# Designing a minibinder for a CARD domain-containing protein

The target is a CARD domain-containing protein from Characoidei.

Target sequence: LSADELSKVRLELIARVSEAVLKDVIDGLRSSNPPVLTGREANQILQANQVQEDRVGQLVDMVYNKGDVASVLMISILEQKDKHLTEKLDPEVKMNFKLQNNIFPC

Starting binder sequence: SVEREVERLIREARRLIEEVARRVDHAILVRYLEKVVRNYGRMPPSPRVRRMLEKLIRILREILAMA

Backbone model:
């Protein structure tokens, strides 16, 4: 559900997530309950990559590999922080991209 | 029937979301989960909708187990 959907939107997140939104999402994932990222993991994302797109890609990959709960938490934070992202990546569309694009084909 | 099963899964998902709201104190997550359930409830029932609701319920139970 959520990990699969996050993978499907990876390229769009890389293109749209600003530096400010990236930092807000990381902060939210460090302070979440249940927690998703440690301080060490957050620093790794920000310090190991000098290119913003690589930072977003690493965040997405790390959250995806942590599983469905982590992925749902990330998507919920993204929805709150970026209204334009939310408009284009409706949670239903992000999770079920094929269904939205095909307008309930049957 | 798939329709009856989807209705049952929606009721269970809503119950679990209420429990998450009480135990986890995470308003952003709860709002998002409520939106997801609402969206699936508006879709025609199908085996795919059933599978997605079953996955959502597993995620909700995992969240509660961590709480």
């Amino acid at each position: 559900l959520s990990a699969d959907e996050l993978s499907k939107v990876r390229l769009e997140l890389i293109a749209r997530v600003s530096e400010a939104v990236l930092k807000d999402v990381i902060d939210g994932l460090r302070s979440s309950n249940p927690p998703v990222l440690t301080g060490r993991e957050a620093n790794q994302i920000l310090q190991a990559n000098q290119v913003q797109e690589d930072r977003v890609g690493q965040l997405v990959d790390m959250v995806y590999n942590k599983g469905d709960v982590a992925s749902v938490l990330m998507i919920s934070i993204l929805e709150q922080k970026d209204k334009h992202l939310t408009e284009k990546l409706d949670p239903e569309v992000k999770m079920n991209f094929k269904l939205q694009n095909n307008i309930f084909p049957c | 029937s798939v329709e009856r099963e989807v209705e049952r899964l929606i009721r269970e998902a809503r119950r679990l979301i209420e429990e998450v709201a009480r135990r986890v104190d995470h308003a952003i997550l709860v709002r998002y989960l409520e939106k997801v359930v609402r969206n699936y409830g508006r879709m025609p029932p199908s085996p795919r909708v059933r599978r997605m609701l079953e996955k959502l319920i597993r995620i909700l139970r995992e969240i509660l187990a961590m709480a």

All structures and binding effects here come from computer prediction, not measurement.

## The helical face and its edges

Q: What happens when the starting binder takes two swaps, p.Leu29Phe and p.Ile59Val?

A: The variant scores below the starting binder, which remains the working design. Originally, Leu29 in binder helix 2 rests against target Leu73, and Ile59 in helix 3 lies against target Asp68 and Val72. After the swaps, the binder cannot be placed reliably. Phenylalanine may crowd one site while the smaller valine underfills the other, but their effects cannot be separated.

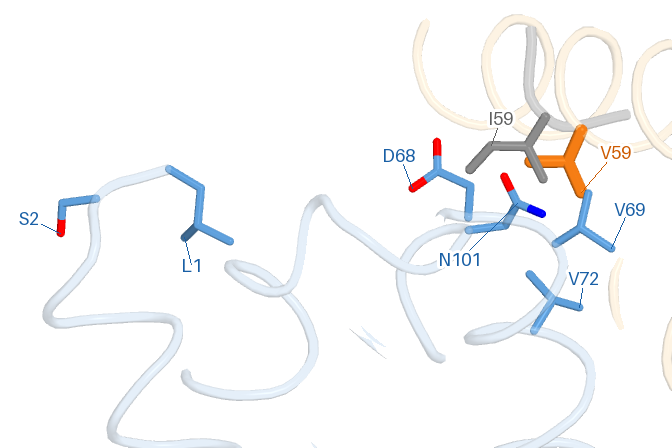
The p.Ile59Val swap near target Asp68, Val69 and Val72, with the old side chain gray, the new one orange and target residues blue. Only one of the repeated predictions is pictured each time, with dashes for its possible hydrogen bonds; the description keeps to bonds found in a majority of the models.

Q: What does p.Pro44His do in a binder loop?

A: Computed binding stays about level, and Pro44 is retained. Neither proline nor histidine makes lasting contact with the target, which probably explains the indifference.

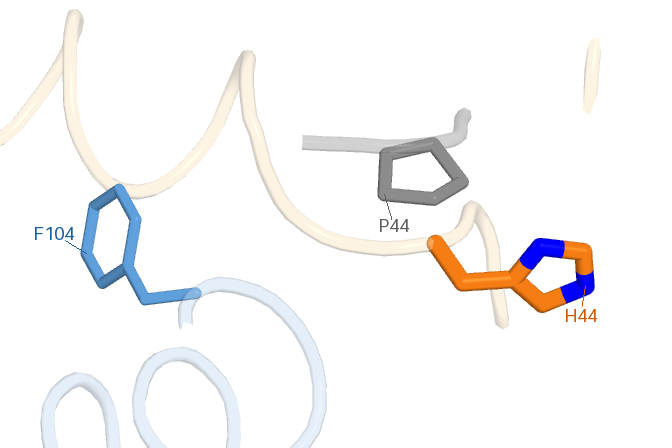
The p.Pro44His swap, shown with target Phe104.

Q: How does the pair p.Ile28Asn and p.Ile59Trp fare?

A: It is expected to reduce affinity sharply and is dropped. Ile28 in binder helix 2 lies against target Ser76 and Gln80, and Ile59 covers target Asp68 and Val72. The variant has no dependable bound arrangement. Polar asparagine gives up a greasy surface and tryptophan adds considerable bulk, so either or both could be responsible.

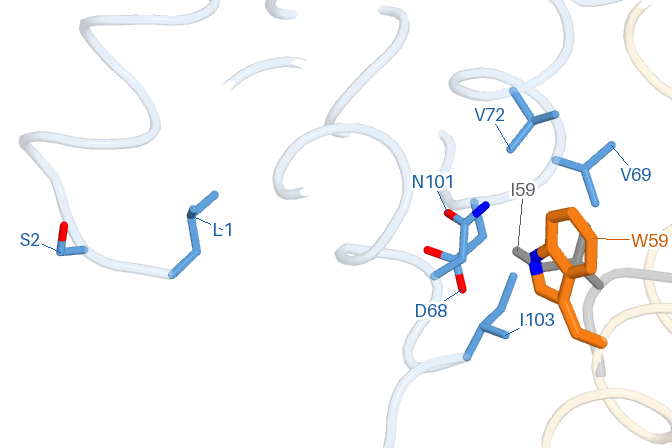
The p.Ile59Trp swap, with target Asp68, Val69 and Val72 among the residues drawn.

Q: What follows from p.Asn39Arg and p.Tyr40Arg in binder helix 2?

A: The variant scores about the same as the working design and is not adopted. Asn39 only grazes target Asp90 and Glu92, whereas Arg39 forms salt bridges with target Glu79 and Asp90 and leans on Glu92. Meanwhile, Tyr40's contact with target Glu92 gives way to Arg40 brushing target Pro91, and the binder shifts. Gains and losses may cancel, or these salt bridges may add little.

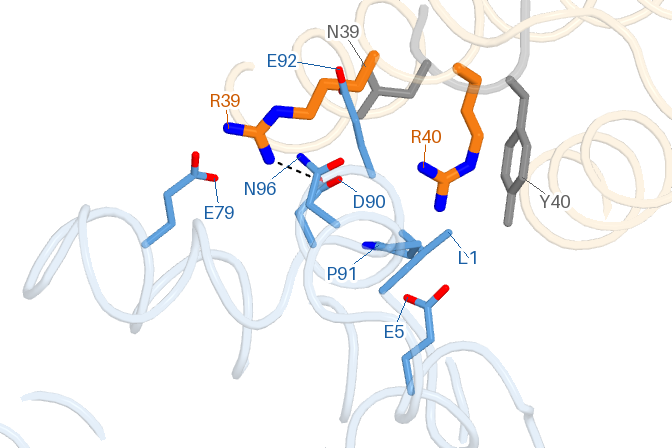
The p.Asn39Arg and p.Tyr40Arg swaps, shown with target Glu79, Asp90, Pro91 and Glu92.

Q: What is the effect of combining p.Tyr32Ile with p.Met43Gly?

A: Computed binding goes down steeply, so both swaps are discarded. Tyr32 in binder helix 2 spreads across target Val72, Ile75, Ser76 and Glu79, while Met43 in the loop hardly reaches target Glu92. The new complex cannot be modelled with confidence. Losing the broad aromatic ring is the likelier cause, although glycine could also loosen the loop.

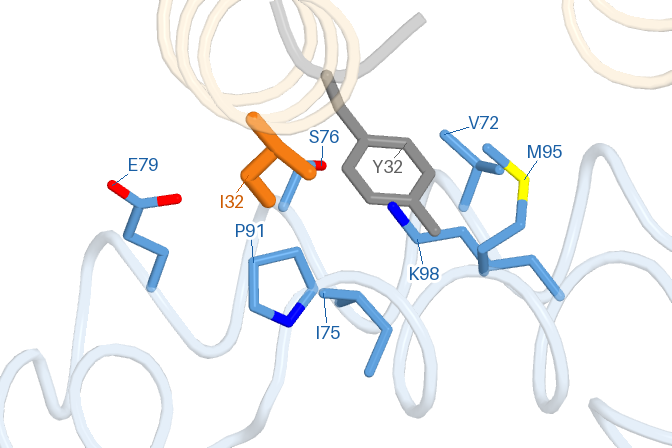
The p.Tyr32Ile swap, with target Val72, Ile75, Ser76 and Glu79 nearby.

Q: What does p.Tyr40Val do alone?

A: Predicted affinity is essentially unchanged, and the working design keeps Tyr40. The short valine loses tyrosine's contact with target Glu92 and finds no stable replacement as the binder repositions. That contact therefore seems dispensable.

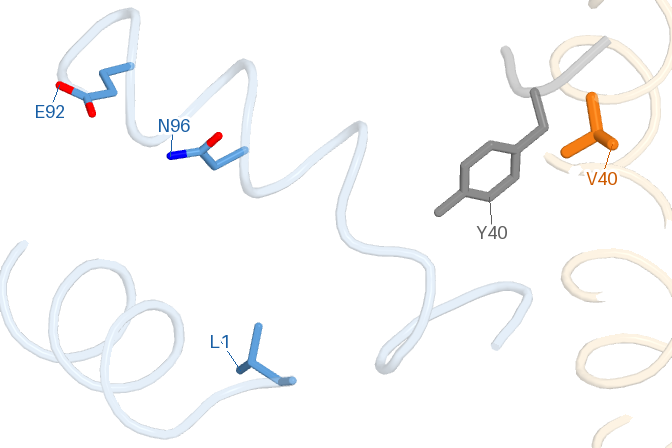
The p.Tyr40Val swap, shown with target Leu1, Glu92 and Asn96.

Q: How does binder helix 3 respond to p.Leu56Phe?

A: The variant scores roughly level with the working design and is set aside. Neither side chain steadily engages the target. The binder moves and its His26 loses contact with target Leu73, apparently at little net cost.

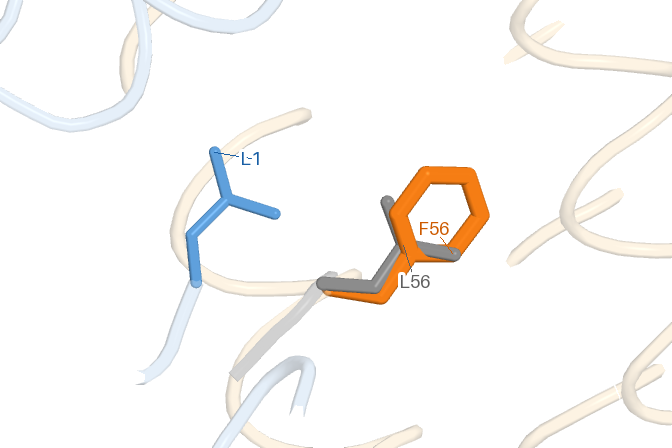
The p.Leu56Phe swap, shown with target Leu1.

Q: What about p.Arg48Phe together with p.Ile59Leu, both in helix 3?

A: This variant is expected to be a weaker binder and is not kept. Arg48 has no regular target partner at this stage, while Ile59 sits against target Asp68 and Val72. With both replaced, the binder's placement becomes uncertain. Leucine matches isoleucine in size but branches differently, so shape may matter here. However, every swap at position 59 comes with a second change, which leaves its role unproven.

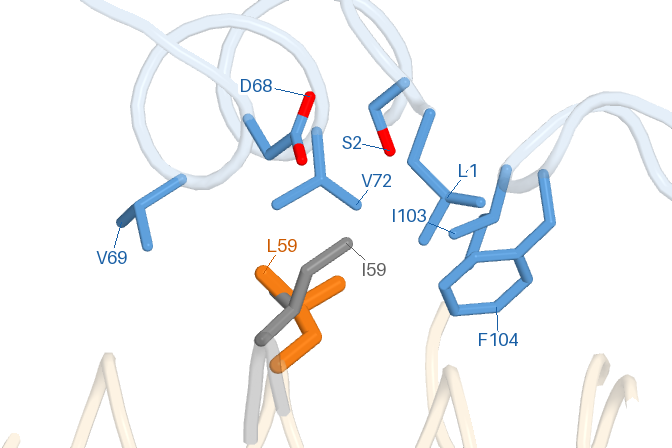
The p.Ile59Leu swap, with target Asp68, Val69 and Val72 among its surroundings.

Q: What does a polar amide do at binder position 40, in p.Tyr40Gln?

A: Computed binding hardly moves, and Tyr40 stays. Glutamine trades tyrosine's contact with target Glu92 for a glancing one with target Met95. In the shifted complex, binder Lys55 meets and hydrogen-bonds to target Asn101. Taken with the arginine and valine results, this suggests that position 40 is permissive.

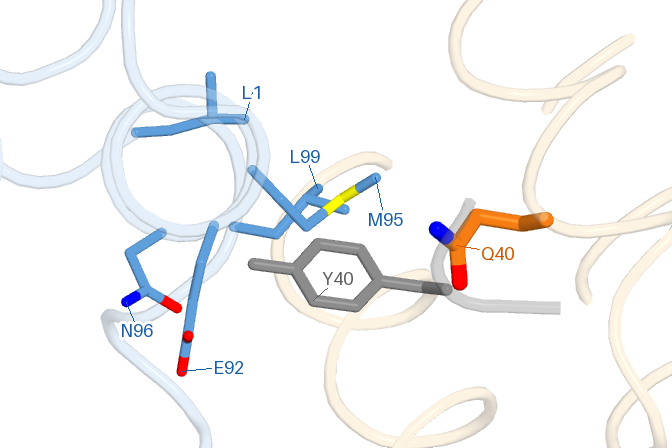
The p.Tyr40Gln swap, shown with target Glu92, Met95 and Asn96.

Q: How does p.Leu33Phe in binder helix 2 compare?

A: It scores below the working design, so Leu33 remains. Leucine only skims target Val72, yet with phenylalanine no trustworthy complex emerges. The ring may disturb the fit between the binder's helices or against the target. A residue with little target contact is not necessarily free to change.

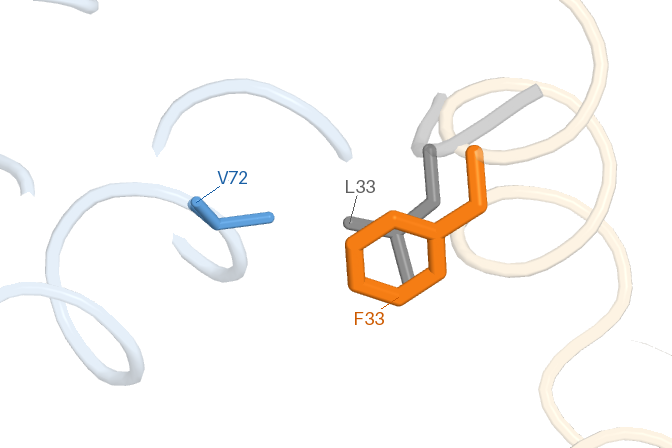
The p.Leu33Phe swap beside target Val72.

## The region around target Glu92 and Lys94

Q: What happens when p.Asn39Glu puts a negative charge on binder helix 2?

A: The swap is expected to enhance affinity, and it joins the working design. Where asparagine grazed target Asp90 and Glu92, glutamate forms a salt bridge with target Lys94. The binder settles differently, with its Tyr32 hydrogen-bonding to the backbone of target Lys94 and its Tyr40 resting on target Met95. The gain may come from the charge pair, the new seating or both. Although this stretch of the target is acidic, it also offers a positive partner.

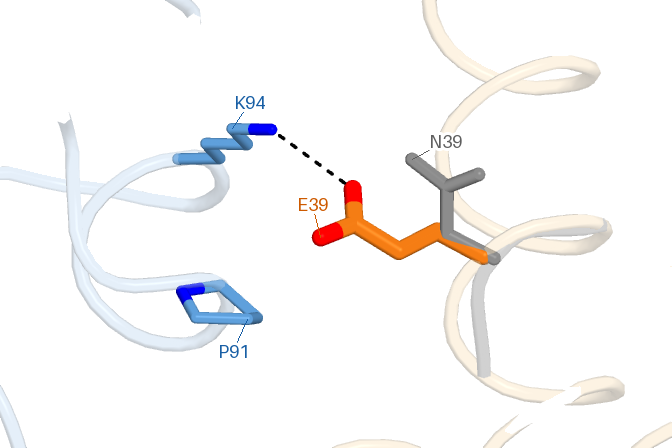
The p.Asn39Glu swap with target Pro91 and Lys94, the old binder laid onto the new pose.

Q: With Glu39 in place, what do p.Arg48His and p.Glu62Gln do in helix 3?

A: Computed binding goes down, and neither is carried forward. Binder Arg48 now forms salt bridges with target Asp90 and Glu92, but the shorter, mostly neutral histidine holds no target contact. Glu62 lies against target Val69, whereas glutamine only brushes Asp68 and Val69.

The binder also shifts, separating its Tyr32, Val36 and Lys55 from target Lys94, Met95 and Asp68, respectively. Losing the arginine's charge pairs is a plausible cause, though the two swaps are not tested apart.

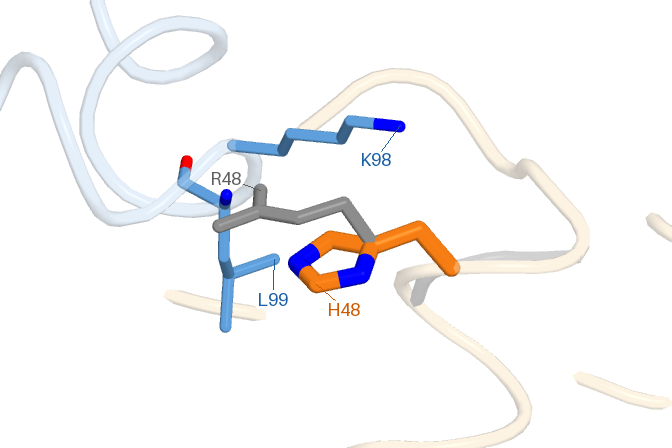
The p.Arg48His swap with target Lys98 and Leu99, the old binder laid onto the new pose.

Q: How does p.Met52Lys, also in helix 3, perform?

A: The variant scores below the working design, which keeps Met52. Lysine preserves methionine's contact with target Glu92 and adds a salt bridge to it, but the binder moves. Its Tyr32 and Val36 now meet target Leu1, and its Lys55 hydrogen-bonds to target Ser2. Gone are the bond from binder Tyr32 to target Lys94 and the contacts of binder Val36 and Tyr40 with target Met95. The new salt bridge may not repay the rearrangement or the loss of a hydrophobic side chain.

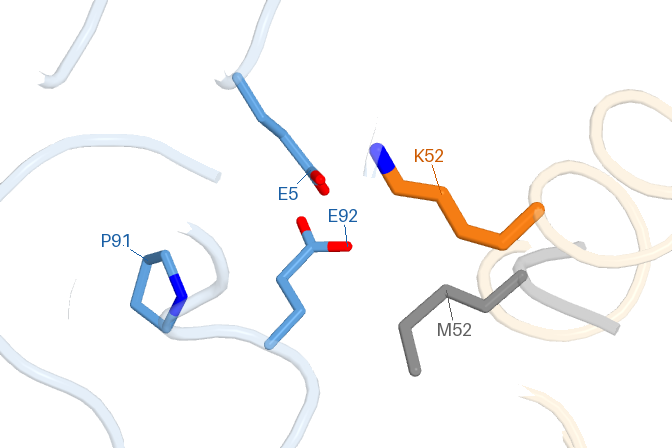
The p.Met52Lys swap, shown with target Glu5, Pro91 and Glu92.

Q: What does p.Leu33Met do in binder helix 2?

A: It is expected to reduce affinity, so leucine stays. Leu33 lightly touches target Val72 and Met95, while methionine presses more fully on Val72. Elsewhere, binder Tyr32 loses its hydrogen bond to target Lys94, and binder Tyr40 leaves target Met95. Since phenylalanine also does worse here, leucine's compact, branched shape may be what supports the surrounding interface.

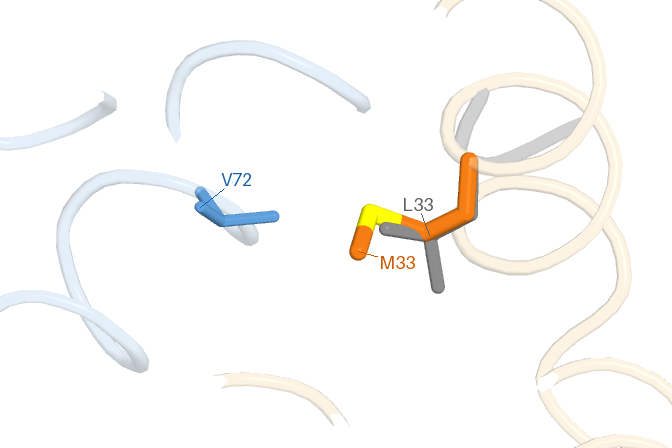
The p.Leu33Met swap with target Val72, the old binder laid onto the new pose.

## Binder helix 1, the loop and the start of helix 2

Q: What comes of p.Ile17Leu in helix 1 together with p.Ala27Pro in helix 2?

A: Computed binding goes up, and both swaps enter the working design. Neither position has a lasting target contact before or after, so contacts do not explain the gain. Proline often suits the start of a helix, and leucine might improve the binder's internal fit, but neither can be credited individually.

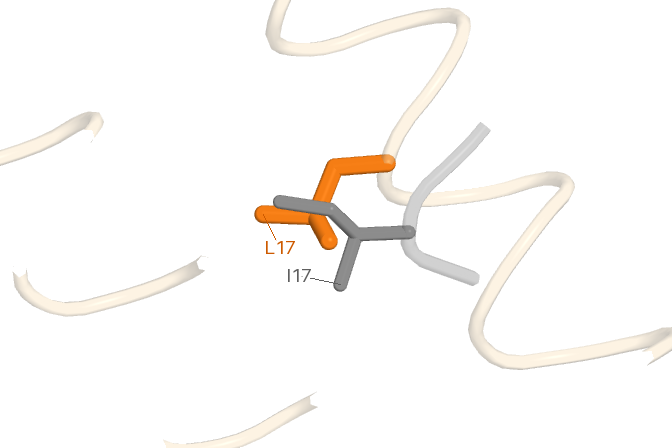
The p.Ile17Leu swap, with no target residue close enough to be drawn.

Q: What does p.His26Asn do in the loop before binder helix 2?

A: The variant is expected to be a stronger binder and becomes the working design. Histidine lies against target Leu73, whereas asparagine hydrogen-bonds to the backbone of target Asn33. Binder Val24 also comes to rest against Asn33. A small amide seems well suited to fastening these two loops together.

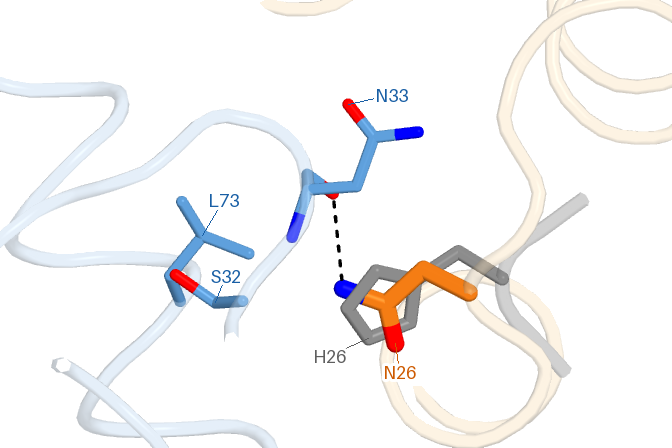
The p.His26Asn swap, shown with target Ser32, Asn33 and Leu73.

Q: What happens at the same position with p.Asn26Ser?

A: It scores below the working design, so Asn26 is kept. Serine loses the hydrogen bond and only just reaches target Asn33, probably because it is shorter. Binder Tyr32 regains its bond to the backbone of target Lys94, and binder Lys35 lies against target Glu79, but these contacts do not appear to compensate.

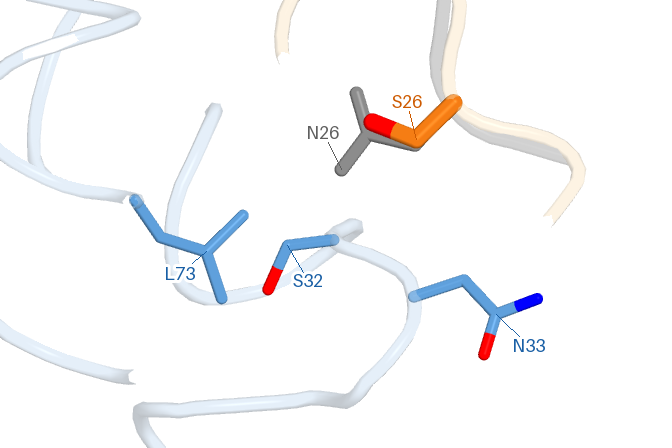
The p.Asn26Ser swap, shown with target Ser32, Asn33 and Leu73.

## What this target wants from a binder

The best design carries p.Ile17Leu, p.His26Asn, p.Ala27Pro and p.Asn39Glu. It scores far above the starting binder, and its interface is predicted with confidence.

Final binder sequence: SVEREVERLIREARRLLEEVARRVDNPILVRYLEKVVREYGRMPPSPRVRRMLEKLIRILREILAMA

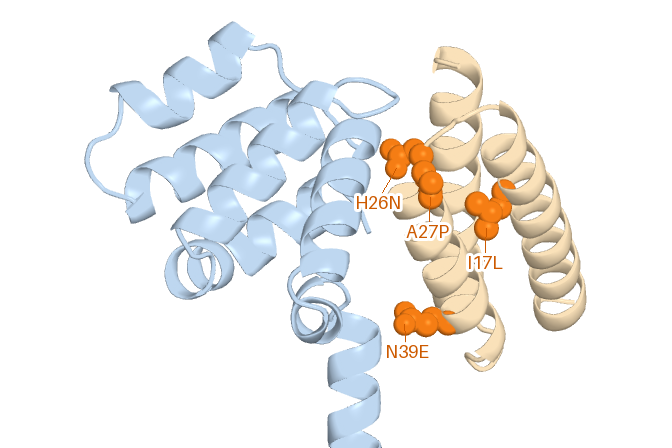
The whole final complex, with the target pale blue, the binder pale orange and the side chains that differ from the start as orange spheres.

The predictions favor a largely hydrophobic center against the target's helical face. Binder Ile28 covers target Ser76 and Gln80, Leu29 meets target Leu73, and Ile59 sits on target Asp68 and Val72. The binder's aromatic Tyr32 spans target Leu1, Val72, Ile75, Ser76 and Glu79. The evidence for keeping these four comes from paired swaps, whereas single swaps support leucine at position 33. Binder Glu62, Ile63 and Met66 extend the interface over target Val69.

Around that center, the predictions favor well-placed polar groups. Binder position 26 does best with asparagine, which reaches the backbone of target Asn33. Positive side chains at binder positions 35 and 48 pair with target Glu79 and Glu92, and methionine is preferred to lysine at 52. Glutamate is favored at 39, although its salt bridge to target Lys94 does not persist in the final model. Leu17 and Pro27 are favored as a pair, while binder positions 40, 44 and 56 tolerate the swaps tried.

The predictions argue against reshaping the central side chains, shortening Asn26 to serine, or adding charge merely to gain a salt bridge. Extra contacts at one site can come with a poorer predicted fit overall.